Antibody substitutions against a bacterial HMA domain-containing protein

The target is a bacterial HMA domain-containing protein: MNDTLKFKTNIKCSSCVAKVTPFLDAEEGIKQWQVDTTTADKILTVETNGMTESEIKEAVEKLGFKIESV

The starting antibody Fv, numbered sequentially along each chain, is: VH: EVQLQQSGTVLARPGASVKMSCEASGYKYDFFILHWVKQRPGQGLEWIGAIDSYFGITSYIQKFKGKAKLTAVTSTTSVYMELSSLTNEDSAVYYCTLPPYADETEYWGQGTLVTVSA VL: EIVLTQSPVTLSVTPGDSVSLSCRASRDDDLPVHWFQQTSHESPRLLIKYTDELDSGIPSRFSGSGSGTDFTLSINSVETEDFGMYFCQQDYYYPRTFGGGTKLEIK

The predicted pose of the binder on its target:
């Protein structure tokens, strides 16, 4: 299942991206992901392979970032 | 309250190695990345590199590759930096920091003074 | 590597003066910068994050602005505790880099 999910976040710096990277890369339910830190909304885009919207939000929140569905 | 407690002053000879520590306490998230910064007397700030508290993944600026080695113990909140082949240019205060993740402030340790002299 | 160039190197003022400190980035990526204060031999402390966000507990006489390659730290009505070193820093690209600093000293 190749769903693409988008979220507004406050992942806004290189240290922020470095903090989330090893956990997002390790998720088997995420096929790929990207954060666009060049815009005000800091959009996290996730191509999911089974991971739900709420599971993604929980994972990001546990790392100390805000996240909400677009 | 978050505190970064660093190990004490080191007096060393040229050619020796030193290992210093930074212990994070009071941080409310299980995962963090500690950064290291060098400041020579009366000088500016130089970023050395960073290491994460869980996977031990490291990043270094090119200048410090081979000079500095960062390690972490996954069961603790302690991170270590070893400086090798010391010269007078390594005499500095070394800080550990936690960057301002999103809405957080930046936390700084108190610094470790390293003095290299013959 | 992003080079940050701070000017002036030294700024001599009288308490009560208002001042602006400059930080210029080597790339026009409109990257945010942080500003740090270091007084005496203490650790640096964060004043302004992400260009214009005042850190918690920092007096409102400090403010940040800028875009593109040009960033400014402003201090409205300098107080005696404000004398010391000021560094800008980028944390948008590794390696994280600092400007060379501006020394704010009493005239």
């Amino acid at each position: 299942m190749n769903d693409t999910l988008k979220f507004k976040t406050n992942i806004k710096c290189s240290s922020c991206v470095a903090k989330v990277t090893p956990f997002l890369d390790a998720e088997e339910g995420i096929k790929q992901w990207q954060v666009d830190t060049t815009t005000a909304d800091k959009i996290l885009t996730v191509e999911t392979n089974g991971m739900t919207e709420s599971e993604i939000k929980e994972a990001v929140e546990k790392l100390g970032f805000k996240i909400e569905s677009v | 309250e978050v505190q970064l407690q660093q190990s004490g002053t080191v007096l060393a000879r040229p050619g020796a190695s030193v290992k210093m520590s930074c212990e994070a306490s009071g941080y409310k998230y299980d995962f963090f990345i500690l950064h290291w910064v060098k400041q020579r007397p009366g000088q500016g700030l130089e970023w050395i590199g960073a290491i994460d508290s869980y996977f031990g993944i490291t990043s270094y600026i090119q200048k410090f590759k081979g000079k500095a080695k960062l390690t972490a113990v996954t069961s603790t909140t302690s991170v270590y930096m070893e400086l090798s082949s010391l010269t007078n240019e390594d005499s500095a205060v070394y800080y550990c920091t936690l960057p301002p993740y999103a809405d957080e402030t930046e936390y700084w340790g108190q610094g470790t003074l390293v003095t290299v002299s013959a | 590597e992003i080079v940050l160039t701070q000017s002036p190197v030294t700024l001599s003022v009288t308490p009560g003066d208002s001042v602006s400190l400059s930080c210029r980035a080597s790339r026009d990526d409109d990257l945010p910068v942080h500003w740090f204060q270091q007084t005496s031999h203490e650790s640096p402390r964060l004043l302004i994050k992400y260009t214009d966000e005042l850190d918690s507990g920092i007096p409102s006489r400090f403010s940040g602005s800028g875009s593109g390659t040009d960033f400014t730290l402003s201090i409205n009505s300098v107080e005696t505790e404000d004398f010391g070193m000021y560094f800008c820093q980028q944390d948008y690209y590794y390696p994280r880099t600092f400007g060379g600093g501006t020394k704010l000293e009493i005239k």

All structures and binding outcomes here are computed predictions, not laboratory measurements.

What happens when light-chain aspartate 91 changes to glutamate? The modelled interaction gets weaker, and no reliable pose emerges. In the parent, the starting design, Asp91 hydrogen-bonds to target Ser14 and Ser15. Glutamate keeps the charge but reaches farther, so this site probably needs the shorter side chain.

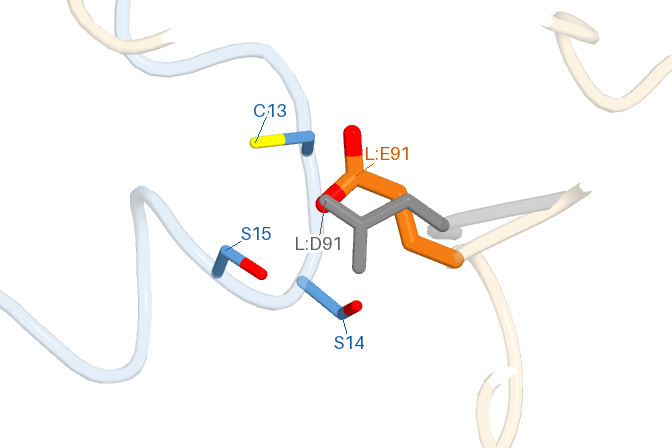
Light-chain aspartate 91 to glutamate, overlaid on the parent's pose near target Cys13, Ser14 and Ser15, with the old side chain gray, the new orange and the target blue. Throughout, dashed lines are the polar contacts of just the one model drawn; a bond that most other predictions lack is treated as absent in the text.

How does a candidate fare with heavy-chain phenylalanine 55 to tyrosine, heavy-chain tyrosine 101 to phenylalanine and light-chain tyrosine 92 to arginine? The calculation disfavors it and cannot place it reliably. In the parent, Phe55 lies against target Pro22 and Phe23, Tyr101 against target Ser15, Cys16, Lys19 and Phe65, and Tyr92 hydrogen-bonds to target Thr37. Any of the substitutions could be responsible.

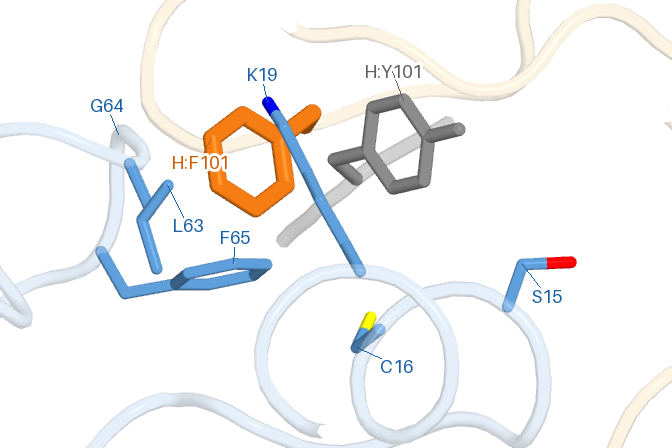
Heavy-chain tyrosine 101 to phenylalanine, overlaid on the parent's pose near target Ser15, Cys16, Lys19 and Phe65.

What about heavy-chain phenylalanine 32 to isoleucine, heavy-chain phenylalanine 55 to aspartate and light-chain tyrosine 93 to phenylalanine? This candidate comes out behind in the prediction, its pose uncertain. Phe32 and Tyr93 only graze the target, so one suspect is the charge placed beside nonpolar target Pro22 and Phe23.

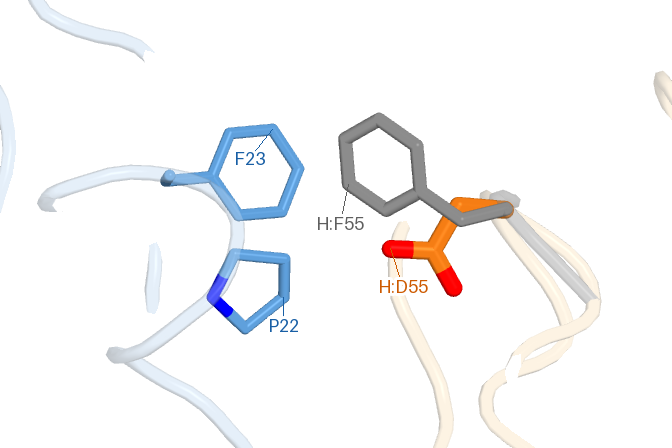
Heavy-chain phenylalanine 55 to aspartate, overlaid on the parent's pose near target Pro22 and Phe23.

What follows from heavy-chain phenylalanine 55 to glutamine with light-chain tyrosine 50 to aspartate? The pair is predicted to destabilize the complex and gives no dependable pose. Both remove rings, including the one resting on target Lys12 and Cys13, and polar replacements may cover these surfaces poorly.

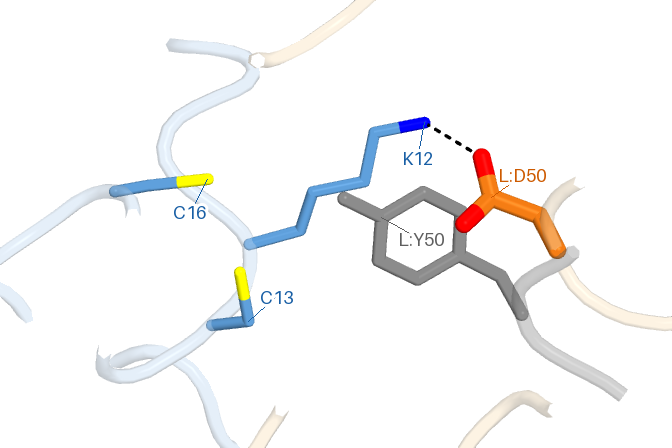
Light-chain tyrosine 50 to aspartate, near target Lys12, Cys13 and Cys16.

What is the effect of heavy-chain tyrosine 29 to arginine, heavy-chain phenylalanine 31 to glutamine and light-chain tyrosine 94 to serine? Predicted binding weakens, and the pose is unresolved. The parent's Tyr29 covers target Leu63 and Gly64, Phe31 covers target Lys19, Pro22, Phe23 and Leu63, and Tyr94 meets target Ser14. Lost aromatic packing is a plausible cause.

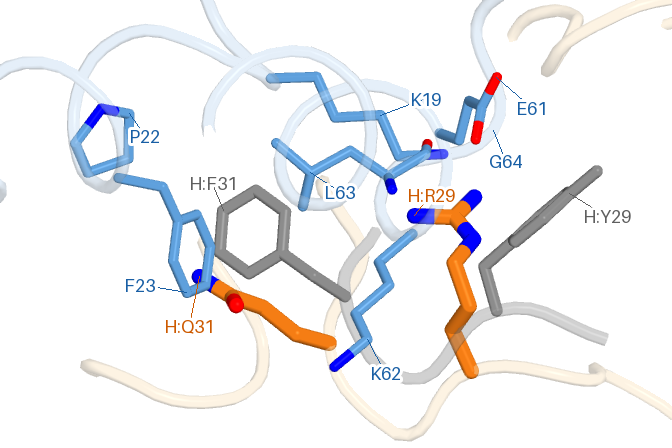
Heavy-chain phenylalanine 31 to glutamine and tyrosine 29 to arginine, overlaid on the parent's pose near target Lys19, Phe23, Leu63 and Gly64.

How do heavy-chain phenylalanine 31 to tyrosine, heavy-chain proline 100 to aspartate and light-chain proline 32 to isoleucine compare? The calculation favors them, and this candidate becomes the parent. Tyr31 still packs against target Lys19, Phe23 and Leu63 and adds hydrogen bonding with Lys19. Asp100 makes no lasting contact, and Ile32 just brushes target Lys12. Heavy-chain Tyr101 and Ala102 also gain hydrogen bonds to target Asn10 and Gly64, respectively. The credit cannot be divided among the substitutions.

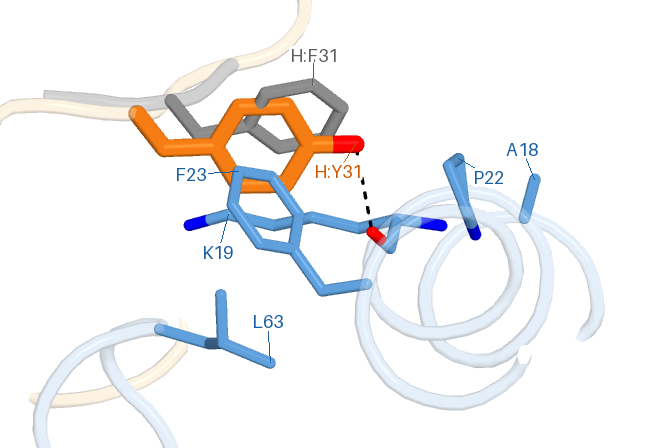
Heavy-chain phenylalanine 31 to tyrosine, near target Lys19, Pro22, Phe23 and Leu63.

What comes of heavy-chain serine 53 to asparagine with light-chain tyrosine 93 to aspartate? The modelled interaction gets much stronger, and both are carried forward. Position 53 stays clear of the target and position 93 still only skims target Ser14, while light-chain Tyr50 gains packing on target Cys13. These contacts do not explain so large a gain.

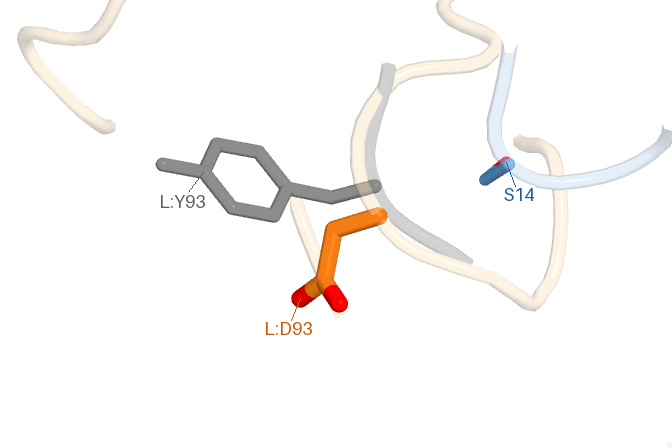
Light-chain tyrosine 93 to aspartate, near target Ser14.

What if heavy-chain tyrosine 31 to phenylalanine is combined with heavy-chain alanine 102 to glutamate and light-chain aspartate 55 to glutamate? The candidate falls behind in the prediction. Phe31 keeps the packing but loses the hydrogen bond to the backbone of target Lys19, suggesting a role for the hydroxyl. Glu102 retains the backbone bond to target Gly64, and Glu55, like Asp55, stays off the target.

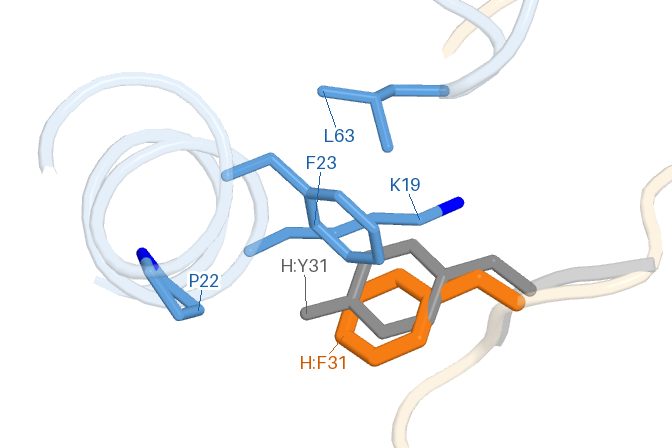
Heavy-chain tyrosine 31 to phenylalanine, near target Lys19, Pro22, Phe23 and Leu63.

And heavy-chain tyrosines 29 and 31 to phenylalanine, with light-chain tyrosine 92 to leucine? These are disfavored by the calculation. Phe29 still meets target Gly64, and position 92 remains marginal. Phe31 again loses its bond to the target's Lys19 backbone, and leaves Leu63 too. This supports tyrosine at 31 without isolating its effect.

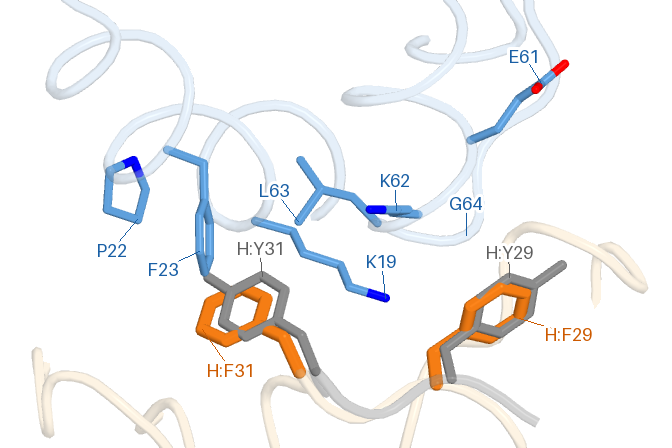
Heavy-chain tyrosines 29 and 31 to phenylalanine, near target Lys19, Phe23, Leu63 and Gly64.

What does light-chain tyrosine 94 to arginine do? It is predicted to destabilize the complex. A ring lying over target Ser14, Ser15 and Ala18 is traded for a hydrogen bond to Ser15, and heavy-chain Tyr101 loses its hold on that serine. The new bond apparently cannot repay these losses.

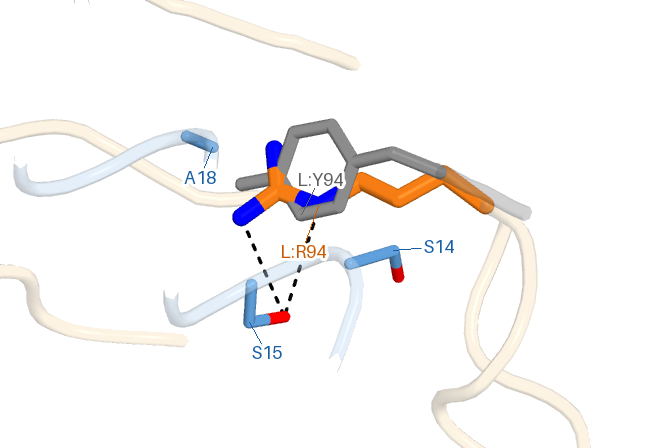
Light-chain tyrosine 94 to arginine, near target Ser14, Ser15 and Ala18.

Where do heavy-chain tyrosine 101 to glutamate and heavy-chain glutamate 104 to serine lead? The modelled interaction gets far weaker. Glu101 forms a salt bridge with target Lys19 and still touches Phe65, but gives up hydrogen bonds to target Asn10 and Ser15 and packing on Cys16. Ser104 loses a salt bridge to target Lys12. The new charge pair seems a poor exchange for all this.

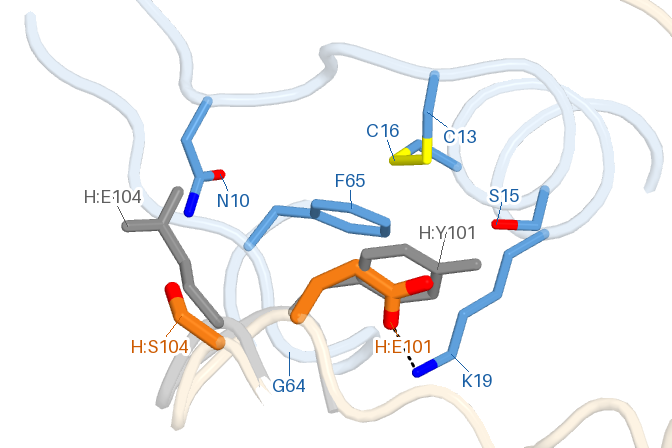
Heavy-chain tyrosine 101 to glutamate and glutamate 104 to serine, near target Asn10, Ser15, Cys16, Lys19 and Phe65.

How does light-chain tyrosine 94 to phenylalanine fare? The prediction is essentially unchanged, and the parent stays. Phenylalanine covers the same target Ser14, Ser15 and Ala18, which suggests that the ring matters here and the hydroxyl is dispensable.

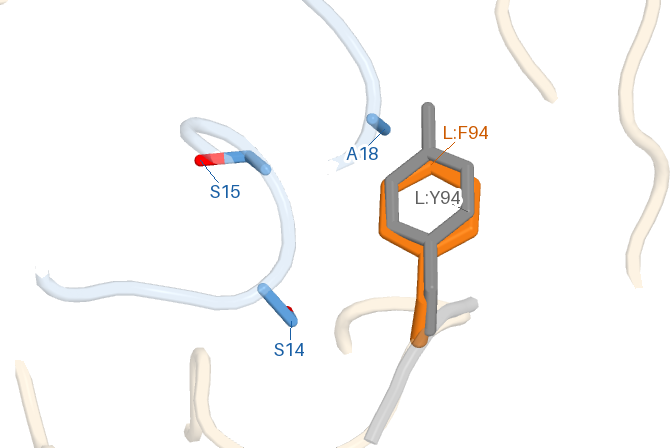
Light-chain tyrosine 94 to phenylalanine, near target Ser14, Ser15 and Ala18.

What about heavy-chain phenylalanine 55 to valine with light-chain tyrosine 94 to asparagine? This candidate comes out far behind in the prediction. Val55 no longer reaches target Pro22 and Phe23, and Asn94 only grazes target Ser14 and Ala18. Both side chains are probably too small to replace the rings, though their costs cannot be separated.

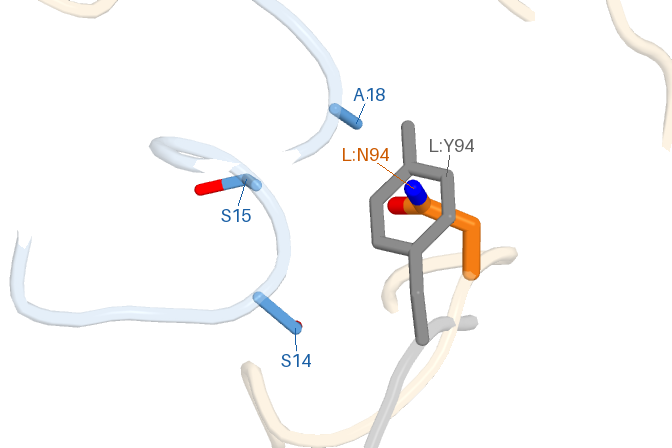
Light-chain tyrosine 94 to asparagine, near target Ser14, Ser15 and Ala18.

What results from heavy-chain isoleucine 33 to tyrosine, heavy-chain isoleucine 57 to leucine and light-chain aspartate 91 to valine? The calculation strongly disfavors them and finds no trustworthy pose. In the parent, Ile33 touches target Lys19 and Ile57 touches target Pro22. Valine cannot reproduce Asp91's side-chain hydrogen bonds to target Ser14 and Ser15, a likely cost, though bulky Tyr33 could also crowd the interface.

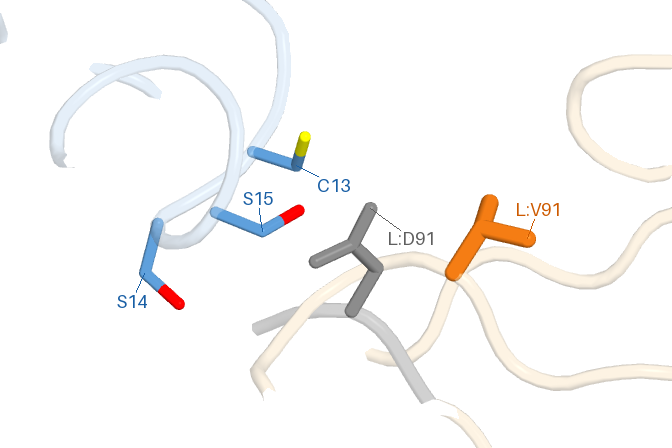
Light-chain aspartate 91 to valine, near target Cys13, Ser14 and Ser15.

What happens with light-chain aspartate 29 to isoleucine? It is predicted to stabilize the complex and joins the parent. Neither residue contacts the target steadily, so the effect is presumably indirect. Light-chain Asp30 gains a salt bridge to target Lys42 and heavy-chain Tyr29 reaches target Lys62, while light-chain Glu53 loses its bridge to target Lys12.

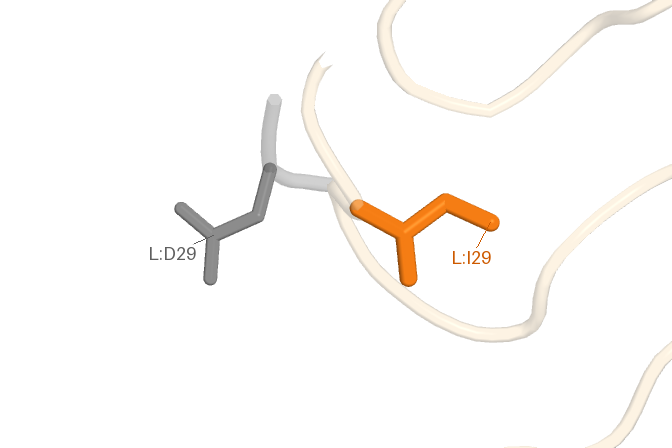
Light-chain aspartate 29 to isoleucine, with the parent overlaid on the candidate's pose.

How does heavy-chain tyrosine 101 to leucine compare? The modelled interaction weakens sharply. Tyr101 hydrogen-bonds to target Asn10 and Ser15 and nestles among Cys13, Cys16, Lys19 and Phe65, whereas leucine keeps no stable contact. Heavy-chain Glu104 also loses target Asn10 and Lys66. Hydrophobicity alone appears insufficient at this site.

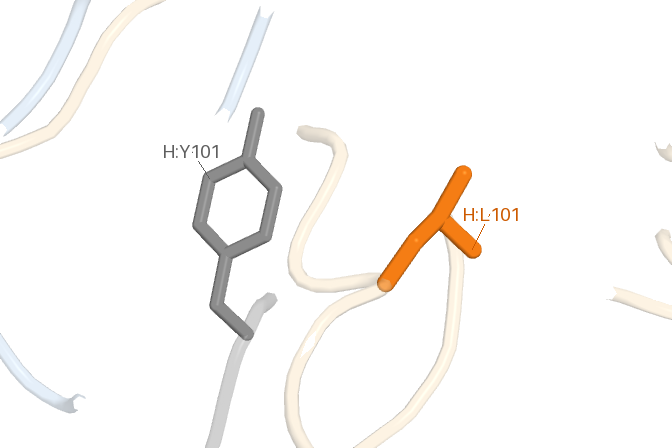
Heavy-chain tyrosine 101 to leucine, with the parent overlaid on the candidate's pose.

What is the effect of light-chain aspartate 30 to threonine? The candidate comes out about level in the prediction, and the parent is retained. The salt bridge to target Lys42 disappears with nothing in its place, so it probably adds little and is unlikely to explain the gain from light-chain Ile29.

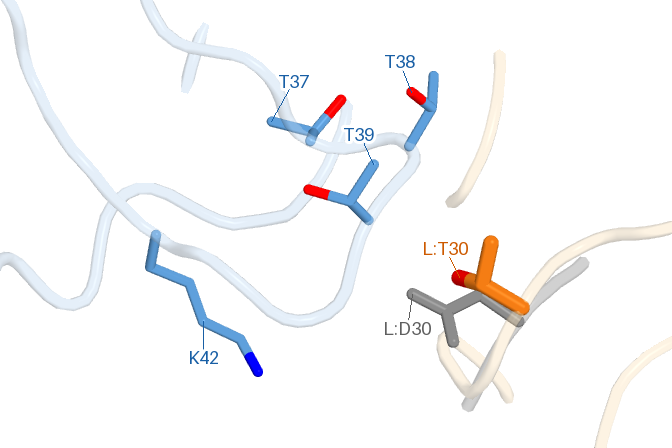
Light-chain aspartate 30 to threonine, near target Thr37, Thr38, Thr39 and Lys42.

The best design overall carries heavy-chain Tyr31, Asn53 and Asp100 and light-chain Ile29, Ile32 and Asp93. It has a confidently modelled interface and comes out far ahead of the start in the prediction: VH: EVQLQQSGTVLARPGASVKMSCEASGYKYDYFILHWVKQRPGQGLEWIGAIDNYFGITSYIQKFKGKAKLTAVTSTTSVYMELSSLTNEDSAVYYCTLPDYADETEYWGQGTLVTVSA VL: EIVLTQSPVTLSVTPGDSVSLSCRASRDIDLIVHWFQQTSHESPRLLIKYTDELDSGIPSRFSGSGSGTDFTLSINSVETEDFGMYFCQQDYDYPRTFGGGTKLEIK

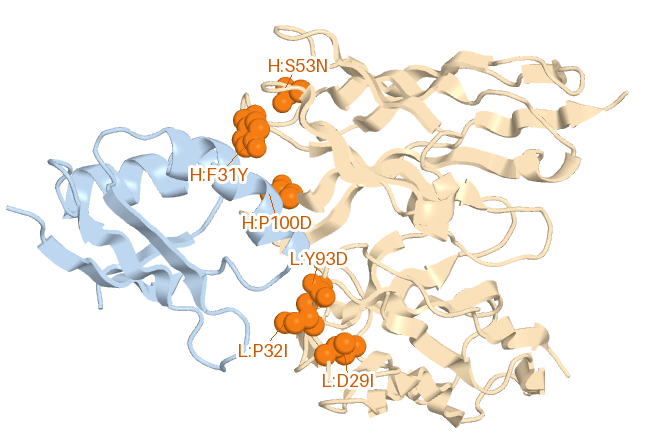
The final complex, with the target pale blue, the binder pale orange and side chains that differ from the start as orange spheres.

What does this target want from a binder? The predictions favor a short, hydrogen-bonding aspartate at light-chain 91, facing target Ser14 and Ser15, and a tyrosine at heavy-chain 101 that both packs and hydrogen-bonds among target Asn10, Ser15, Cys16, Lys19 and Phe65. Light-chain 94 needs a ring over target Ser14, Ser15 and Ala18, and either tyrosine or phenylalanine serves. On evidence from combined substitutions only, they also favor tyrosine at heavy-chain 31, against target Lys19, Phe23 and Leu63, and phenylalanine at heavy-chain 55, against target Pro22 and Phe23. Positions with little direct contact can matter too, as light-chain Ile29 shows. The predictions argue against lengthening light-chain Asp91, shrinking the contacting rings, or trading their packing for an isolated hydrogen bond or salt bridge.